Researcher: The target is an excisionase family DNA binding domain-containing protein from Actinomycetes: METPSAWEDRLARWQNELQLFEQLEGTPWVTLAKAEAETGVSRSALRSWYRNGEIQSRLVDGPNGPQRLVRLDAVIERAAASPRIQRRAEREVSLEAQVTLLRHRVDQLELRLAALERK

The starting design is a 93-residue minibinder: SEEELRARRKLYFLLETFVKMVNEMREEGASREEIMQVMVRAKEEVKERFSNPEHQELAMRIIVKAAEGGLSPVEVLKIFVEDLERRIKRLEA

This is the structural model for those sequences.
Amino acid sequence: METPSAWEDRLARWQNELQLFEQLEGTPWVTLAKAEAETGVSRSALRSWYRNGEIQSRLVDGPNGPQRLVRLDAVIERAAASPRIQRRAEREVSLEAQVTLLRHRVDQLELRLAALERK
Amino acid sequence: SEEELRARRKLYFLLETFVKMVNEMREEGASREEIMQVMVRAKEEVKERFSNPEHQELAMRIIVKAAEGGLSPVEVLKIFVEDLERRIKRLEA
């Protein structure tokens, strides 16, 4: 059996994220990668939280084996209760603020475009 | 349409996660050749998953830019905003 190179492992993980994104569309469940992207909470913190039962999680079969999912709303609630994460977010305001504002702008433009496409 | 919105959201997620992957590979010392291999496969994923030529064109631009010199998350999102604004203006005209 040939062992995958580092870039092949990276590619496979990326492809897995795409498949899970498609499967999870419309549900409250997200991968750790998506939760990190949406909230800024590190994967290390997310793992600690679901291992301690502080956020809801479940294990599902994925293309590359079992995949841990978490509830996005639980992550958001838990992050809001964390003074350390709040202080870190305050220190990084300008970059995170730009990303948050731009993502919100993208969401609003997408809804407007979809409405125009209906007419 | 609902289908077009879903396709665009999949496209943006694909592109954001690709850019993140390539930035991390670069930070970890991946070679130019390794990044180009990943770029080639990402182009194939785009062709397989998306039939809309405008989605394919946007994806190719971002994939190439990310592989050649990198893109920040802010730069990617600004590109998405510009694309959406252009499409809205065409429909309103």

How does it sit?

Modeller: Binder helices 1 and 2 surround the target's Trp7, Trp14 and Leu18. Helix 4, helped by the start of helix 1, lies along the target's C-terminal helix from Val99 to Glu117. Salt bridges border both greasy patches. All structures and outcomes here are model predictions, untested by experiment.

Researcher: What does Pro73Leu+Lys78Glu, in binder helix 4, do?

Modeller: Predicted binding is essentially unchanged, so the parent, our best design so far, stays. Leucine rests against the target's Val99, which proline only grazes. Position 78 touches the target's Leu102 with either charge, probably through the side chain's carbon stem.

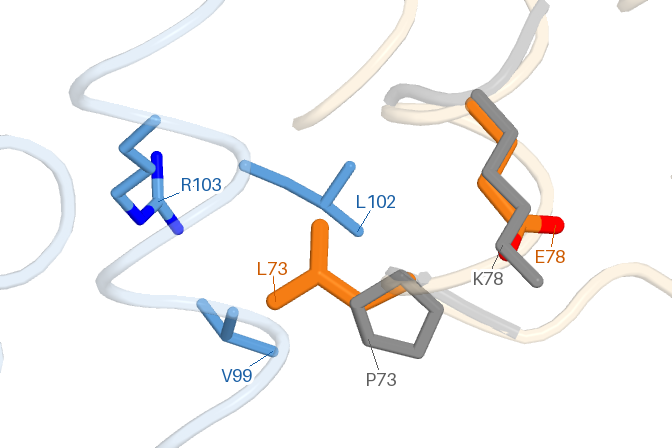
Lys78Glu and Pro73Leu near target Val99, Leu102 and Arg103, with old side chains gray, new ones orange and target residues blue. Here and below, any dashes link polar atoms that lie close in one sampled model; the text counts only contacts that most of the models share.

Researcher: And Phe18Thr+Met21Val, in helix 1?

Modeller: Predicted affinity decreases sharply. In the parent both residues cover the target's Trp14, and Met21 also reaches its Arg10. The mutant has no reliable docked arrangement, so I can only infer that short, branched side chains leave the tryptophan poorly covered.

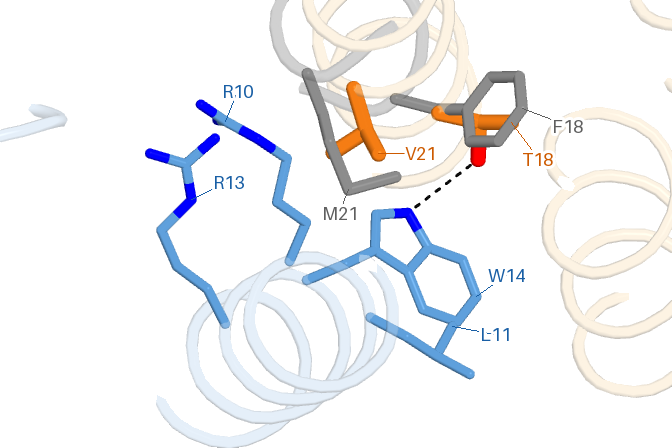
Met21Val and Phe18Thr with target Arg10, Leu11, Arg13 and Trp14.

Researcher: What about Lys10Leu+Leu14Ala, in the same helix?

Modeller: It outperforms the parent in silico and takes its place. Leu10 keeps lysine's contacts with the target's Phe21 and Glu22 and adds its Leu18. Ala14 gives up packing against the target's Trp14 but keeps the backbone hydrogen bond to it. Leucine plausibly suits the greasy patch at position 10, though either mutation could be responsible.

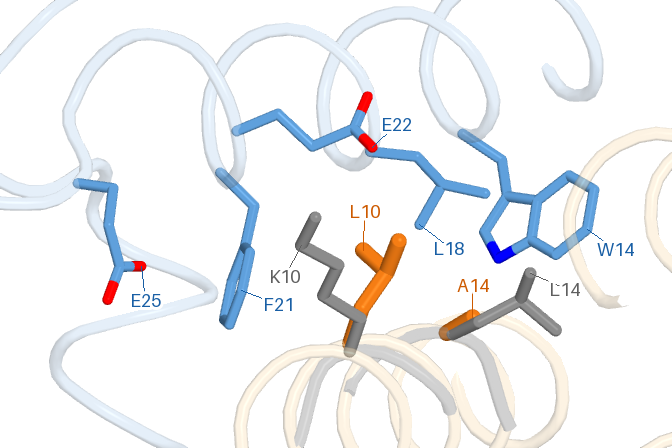
Lys10Leu and Leu14Ala with target Trp14, Leu18, Phe21 and Glu22.

Researcher: Further along helix 1, how does Glu16Leu+Thr17Ser+Lys20Ser fare?

Modeller: The modelled interaction gets stronger, and this becomes the parent. Position 16 trades a salt bridge with the target's Arg103 for nonpolar contact with its Ala37. Ser17 preserves threonine's hydrogen bond to the target's Trp14, while Ser20 drops lysine's salt bridge to the target's Glu36. Exposed ion pairs are often worth little in water, which may explain why these can be spared.

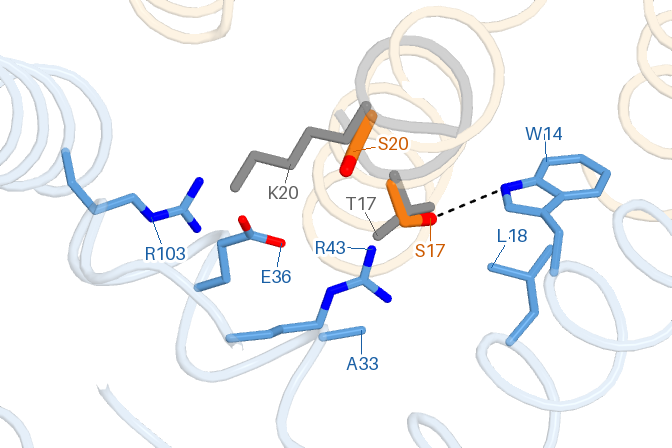
Lys20Ser and Thr17Ser with target Trp14, Glu36, Arg43 and Arg103.

Researcher: What happens with Ala14Leu+Leu91Ala?

Modeller: Predicted binding is reduced. Leu14 leans on the target's Trp14 again, but the backbone hydrogen bond goes, as does binder Leu10's contact with target Leu18. In helix 4, Ala91 still meets the target's Leu116, with less greasy surface to offer. Crowding at one site or thinner packing at the other could explain it.

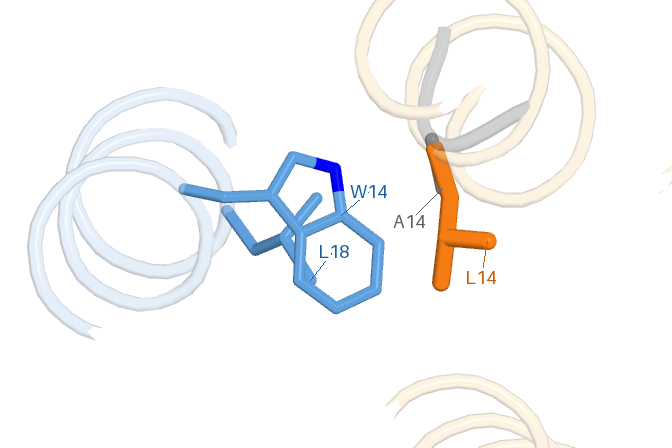
Ala14Leu with target Trp14 and Leu18.

Researcher: And Tyr12Lys+Gln37Leu, in helices 1 and 2?

Modeller: This mutant underperforms in silico. Tyrosine lies against the target's Val106 and Glu110, whereas lysine pairs with its Asp107, and binder Arg9 loses its bridge to Glu110. Position 37 touches the target's Trp7 either way. The new ion pair may be poor compensation for the ring.

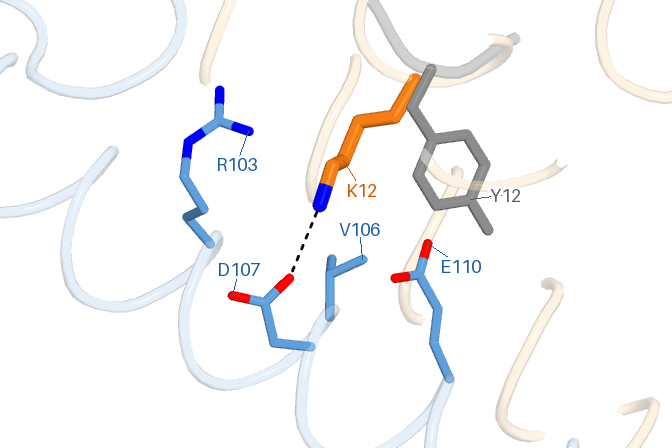
Tyr12Lys with target Val106, Asp107 and Glu110.

Researcher: How about Ala14Leu+Ser17Glu+Arg49Lys?

Modeller: The modelled interaction gets much weaker. Glu17 loses serine's hydrogen bond to the target's Trp14, and binder Phe13 and Leu16 shed nearby contacts. Leu14 keeps its backbone hydrogen bond this time, and Lys49 in helix 2 retains the bridge to the target's Glu22. I suspect the extra bulk at 14 and 17 disturbs the seating of helix 1.

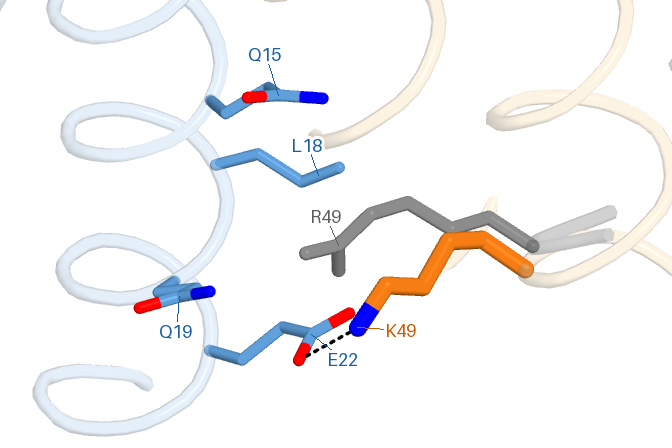
Arg49Lys with target Gln15, Leu18 and Glu22.

Researcher: What does Leu10Phe+Arg41Lys give?

Modeller: A decrease in predicted affinity. Phenylalanine finds the same target partners as leucine: Leu18, Phe21 and Glu22. Lys41 in helix 2 keeps the target's Leu11 but loses its Trp7. Arginine's flat end group packs well against aromatic rings, so that loss may matter.

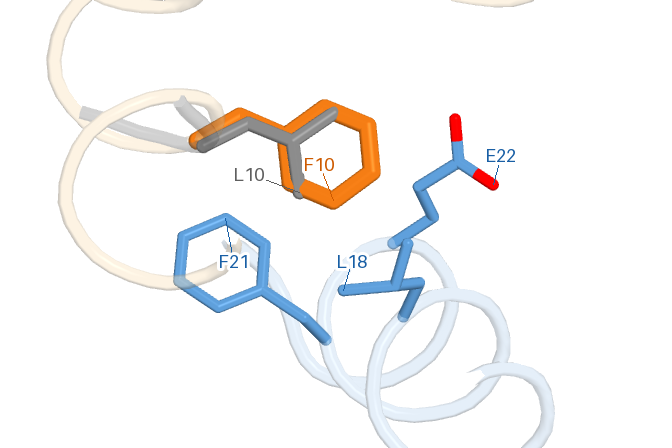
Leu10Phe with target Leu18, Phe21 and Glu22.

Researcher: And Arg8Phe+Glu92Pro, near the binder's two ends?

Modeller: It underperforms by a wide margin in silico. Phe8 touches the target's Val106 but cannot replace arginine's salt bridge to its Glu117. Pro92 loses both glutamate's bridge to the target's Arg112 and the contact with its Leu116. Lacking a backbone NH, proline may also fray the end of helix 4.

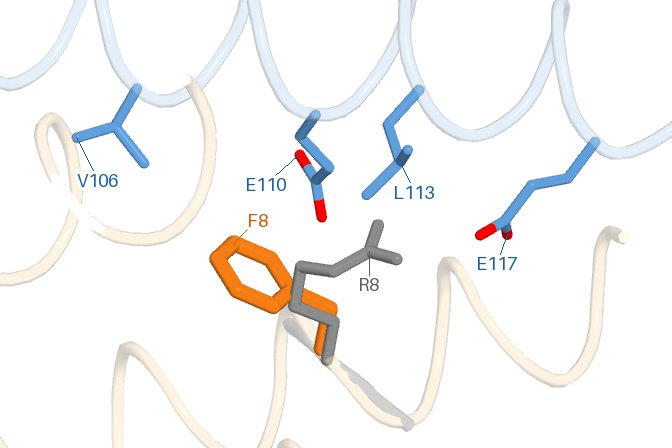
Arg8Phe with target Val106, Glu110, Leu113 and Glu117.

Researcher: What about Leu5Arg+Leu10Lys+Ser20Asp, all in helix 1?

Modeller: The modelled interaction weakens. Arg5 leaves the target's Glu110, Lys10 lets go of its Leu18, and Asp20 finds no lasting partner. Binder Phe13 and Leu16 also slip off the target's Ala37. These charges seem to cost packing without forming salt bridges in return.

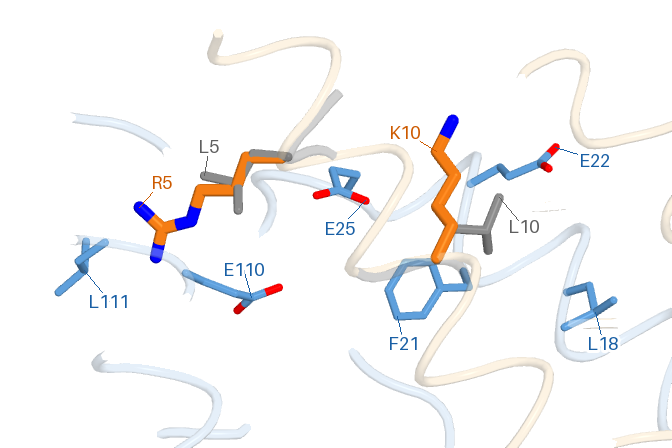
Leu10Lys and Leu5Arg with target Leu18, Phe21, Glu110 and Leu111.

Researcher: How does Met39Arg+Pro73Leu do?

Modeller: Predicted binding is improved, making this the parent. Leu73 reaches the target's Glu36, where proline has no stable contact, and binder Ser17 gains a hydrogen bond to target Glu17. Position 39 in helix 2 has no steady target partner with either residue. Pro73Leu made no evident difference alongside Lys78Glu in the starting design, so I cannot credit it alone.

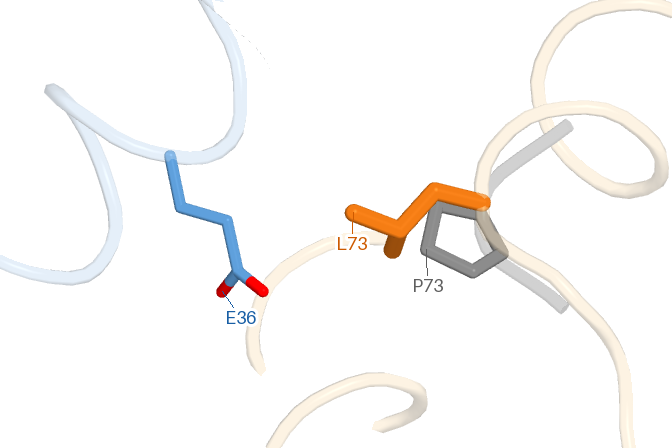
Pro73Leu with target Glu36.

Researcher: And Leu84Phe+Leu91Asn, in helix 4?

Modeller: Predicted affinity decreases steeply. Phe84 keeps the target's Val106, Leu109 and Glu110 and adds its Leu113, but binder Tyr12 loses Glu110, perhaps crowded by the ring. Asn91 puts a polar amide against the target's greasy Leu116. Touching more residues need not mean fitting better.

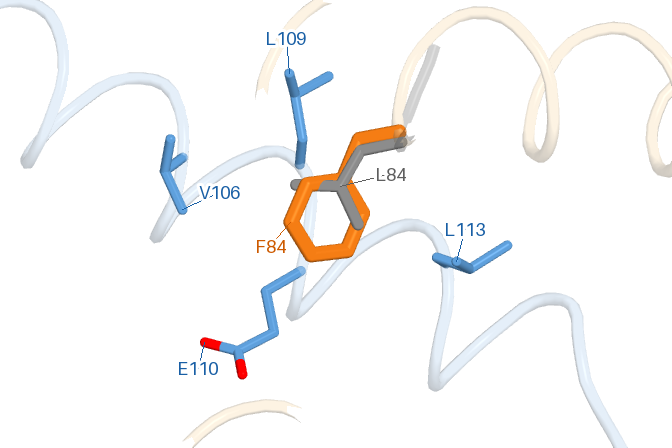
Leu84Phe with target Val106, Leu109, Glu110 and Leu113.

Researcher: What is the effect of Arg9Gly+Glu45Val?

Modeller: Predicted binding is greatly reduced. Gly9 gives up packing on the target's Phe21 and a salt bridge to its Glu110, although binder Arg8 picks up that bridge. Glycine also tends to destabilize helices. Val45 in helix 2 stays against the target's Trp14 but cannot make glutamate's hydrogen bond to its Gln15.

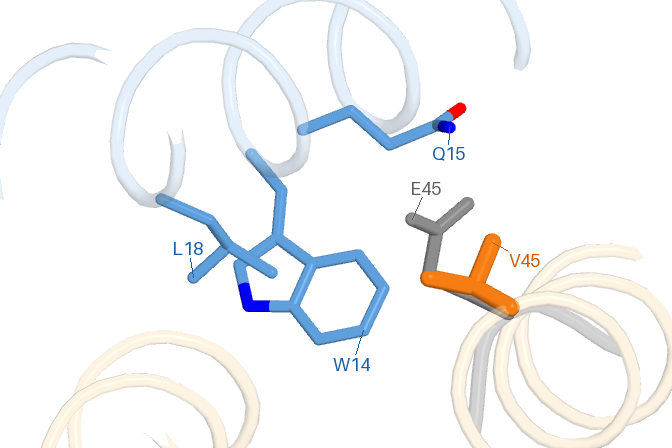
Glu45Val with target Trp14, Gln15 and Leu18.

Researcher: And Arg6Tyr+Phe13Lys, in helix 1?

Modeller: The modelled interaction becomes far weaker. Phe13 nestles among the target's Glu17, Phe21, Ala33 and Lys34. Lysine keeps only Phe21 and pairs with the target's Glu25, the partner lost when Arg6 becomes tyrosine. Binder Leu10 and Leu16 lose contacts too, suggesting that the ring helps seat this stretch.

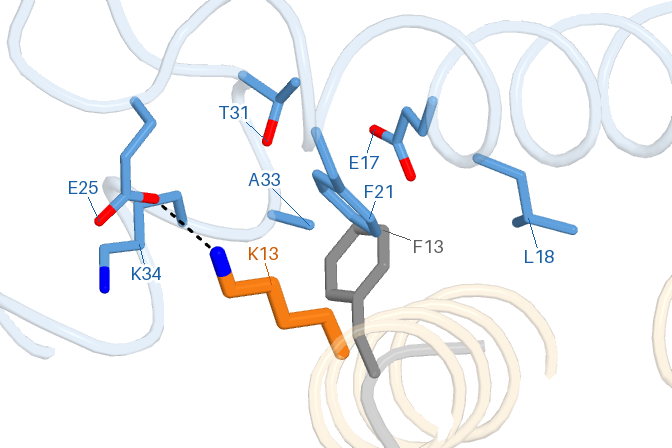
Phe13Lys with target Glu17, Phe21, Glu25, Ala33 and Lys34.

Researcher: What does Ser17Asn+Glu92Arg do?

Modeller: It underperforms the parent in silico. Asn17 still hydrogen bonds to the target's Arg43, but loses serine's backbone bond to that residue and its bond to target Glu17. Arg92 turns the salt bridge with the target's Arg112 into a meeting of positive charges. Both changes could contribute.

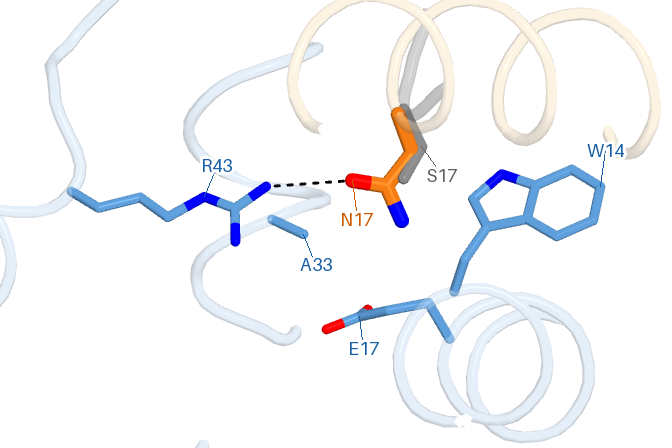
Ser17Asn with target Trp14, Glu17 and Arg43.

Researcher: And Glu28Asp+Phe80Trp?

Modeller: Predicted affinity decreases markedly. Asp28 in helix 1 keeps the bridge to the target's Arg10, and Trp80 in helix 4 presses on its Val106, which phenylalanine only brushes. However, binder Arg8 and Arg9 lose their bridges to target Glu117 and Glu110. The larger ring may displace helix 1, though the local contacts don't explain the drop.

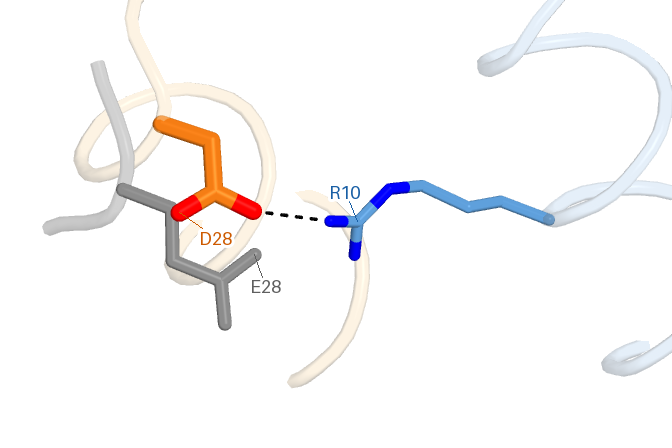
Glu28Asp with target Arg10.

Researcher: Which design comes out best overall?

Modeller: The one carrying Lys10Leu+Leu14Ala+Glu16Leu+Thr17Ser+Lys20Ser+Met39Arg+Pro73Leu. It far outperforms the start in silico, with a confidently modelled interface: SEEELRARRLLYFALLSFVSMVNEMREEGASREEIMQVRVRAKEEVKERFSNPEHQELAMRIIVKAAEGGLSLVEVLKIFVEDLERRIKRLEA

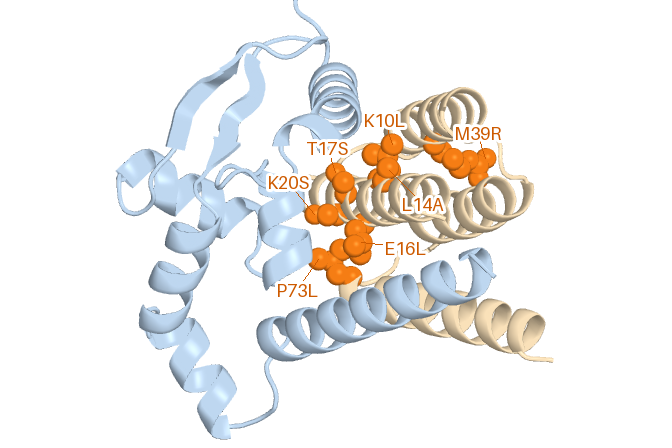
The whole final complex, with the target pale blue, the binder pale orange and side chains that differ from the start as orange spheres.

Researcher: So what does this target want from a binder?

Modeller: The predictions favor broad nonpolar cover on both patches, though mutations always came in groups, so individual preferences are inferences. Binder Phe18 and Met21 cover the target's Trp14, while Leu10 and Phe13 meet its Phe21. Binder Tyr12, Leu84, Ile88 and Leu91 follow the target's C-terminal helix.

Small residues are favored at binder positions 14, 17 and 20, with the serines hydrogen bonding to the target's Arg43, and leucine at 16 meets the target's Ala37. At the edges, the favored design sets Arg8 and Arg9 against target Glu117 and Glu110, and Glu28 and Glu92 against target Arg10 and Arg112.

The predictions argue against shrinking the residues over the target's Trp14, swapping packing residues for charged ones, enlarging helix 4's side chains at 80 or 84, and putting glycine, proline or a repelling charge where a salt bridge stood.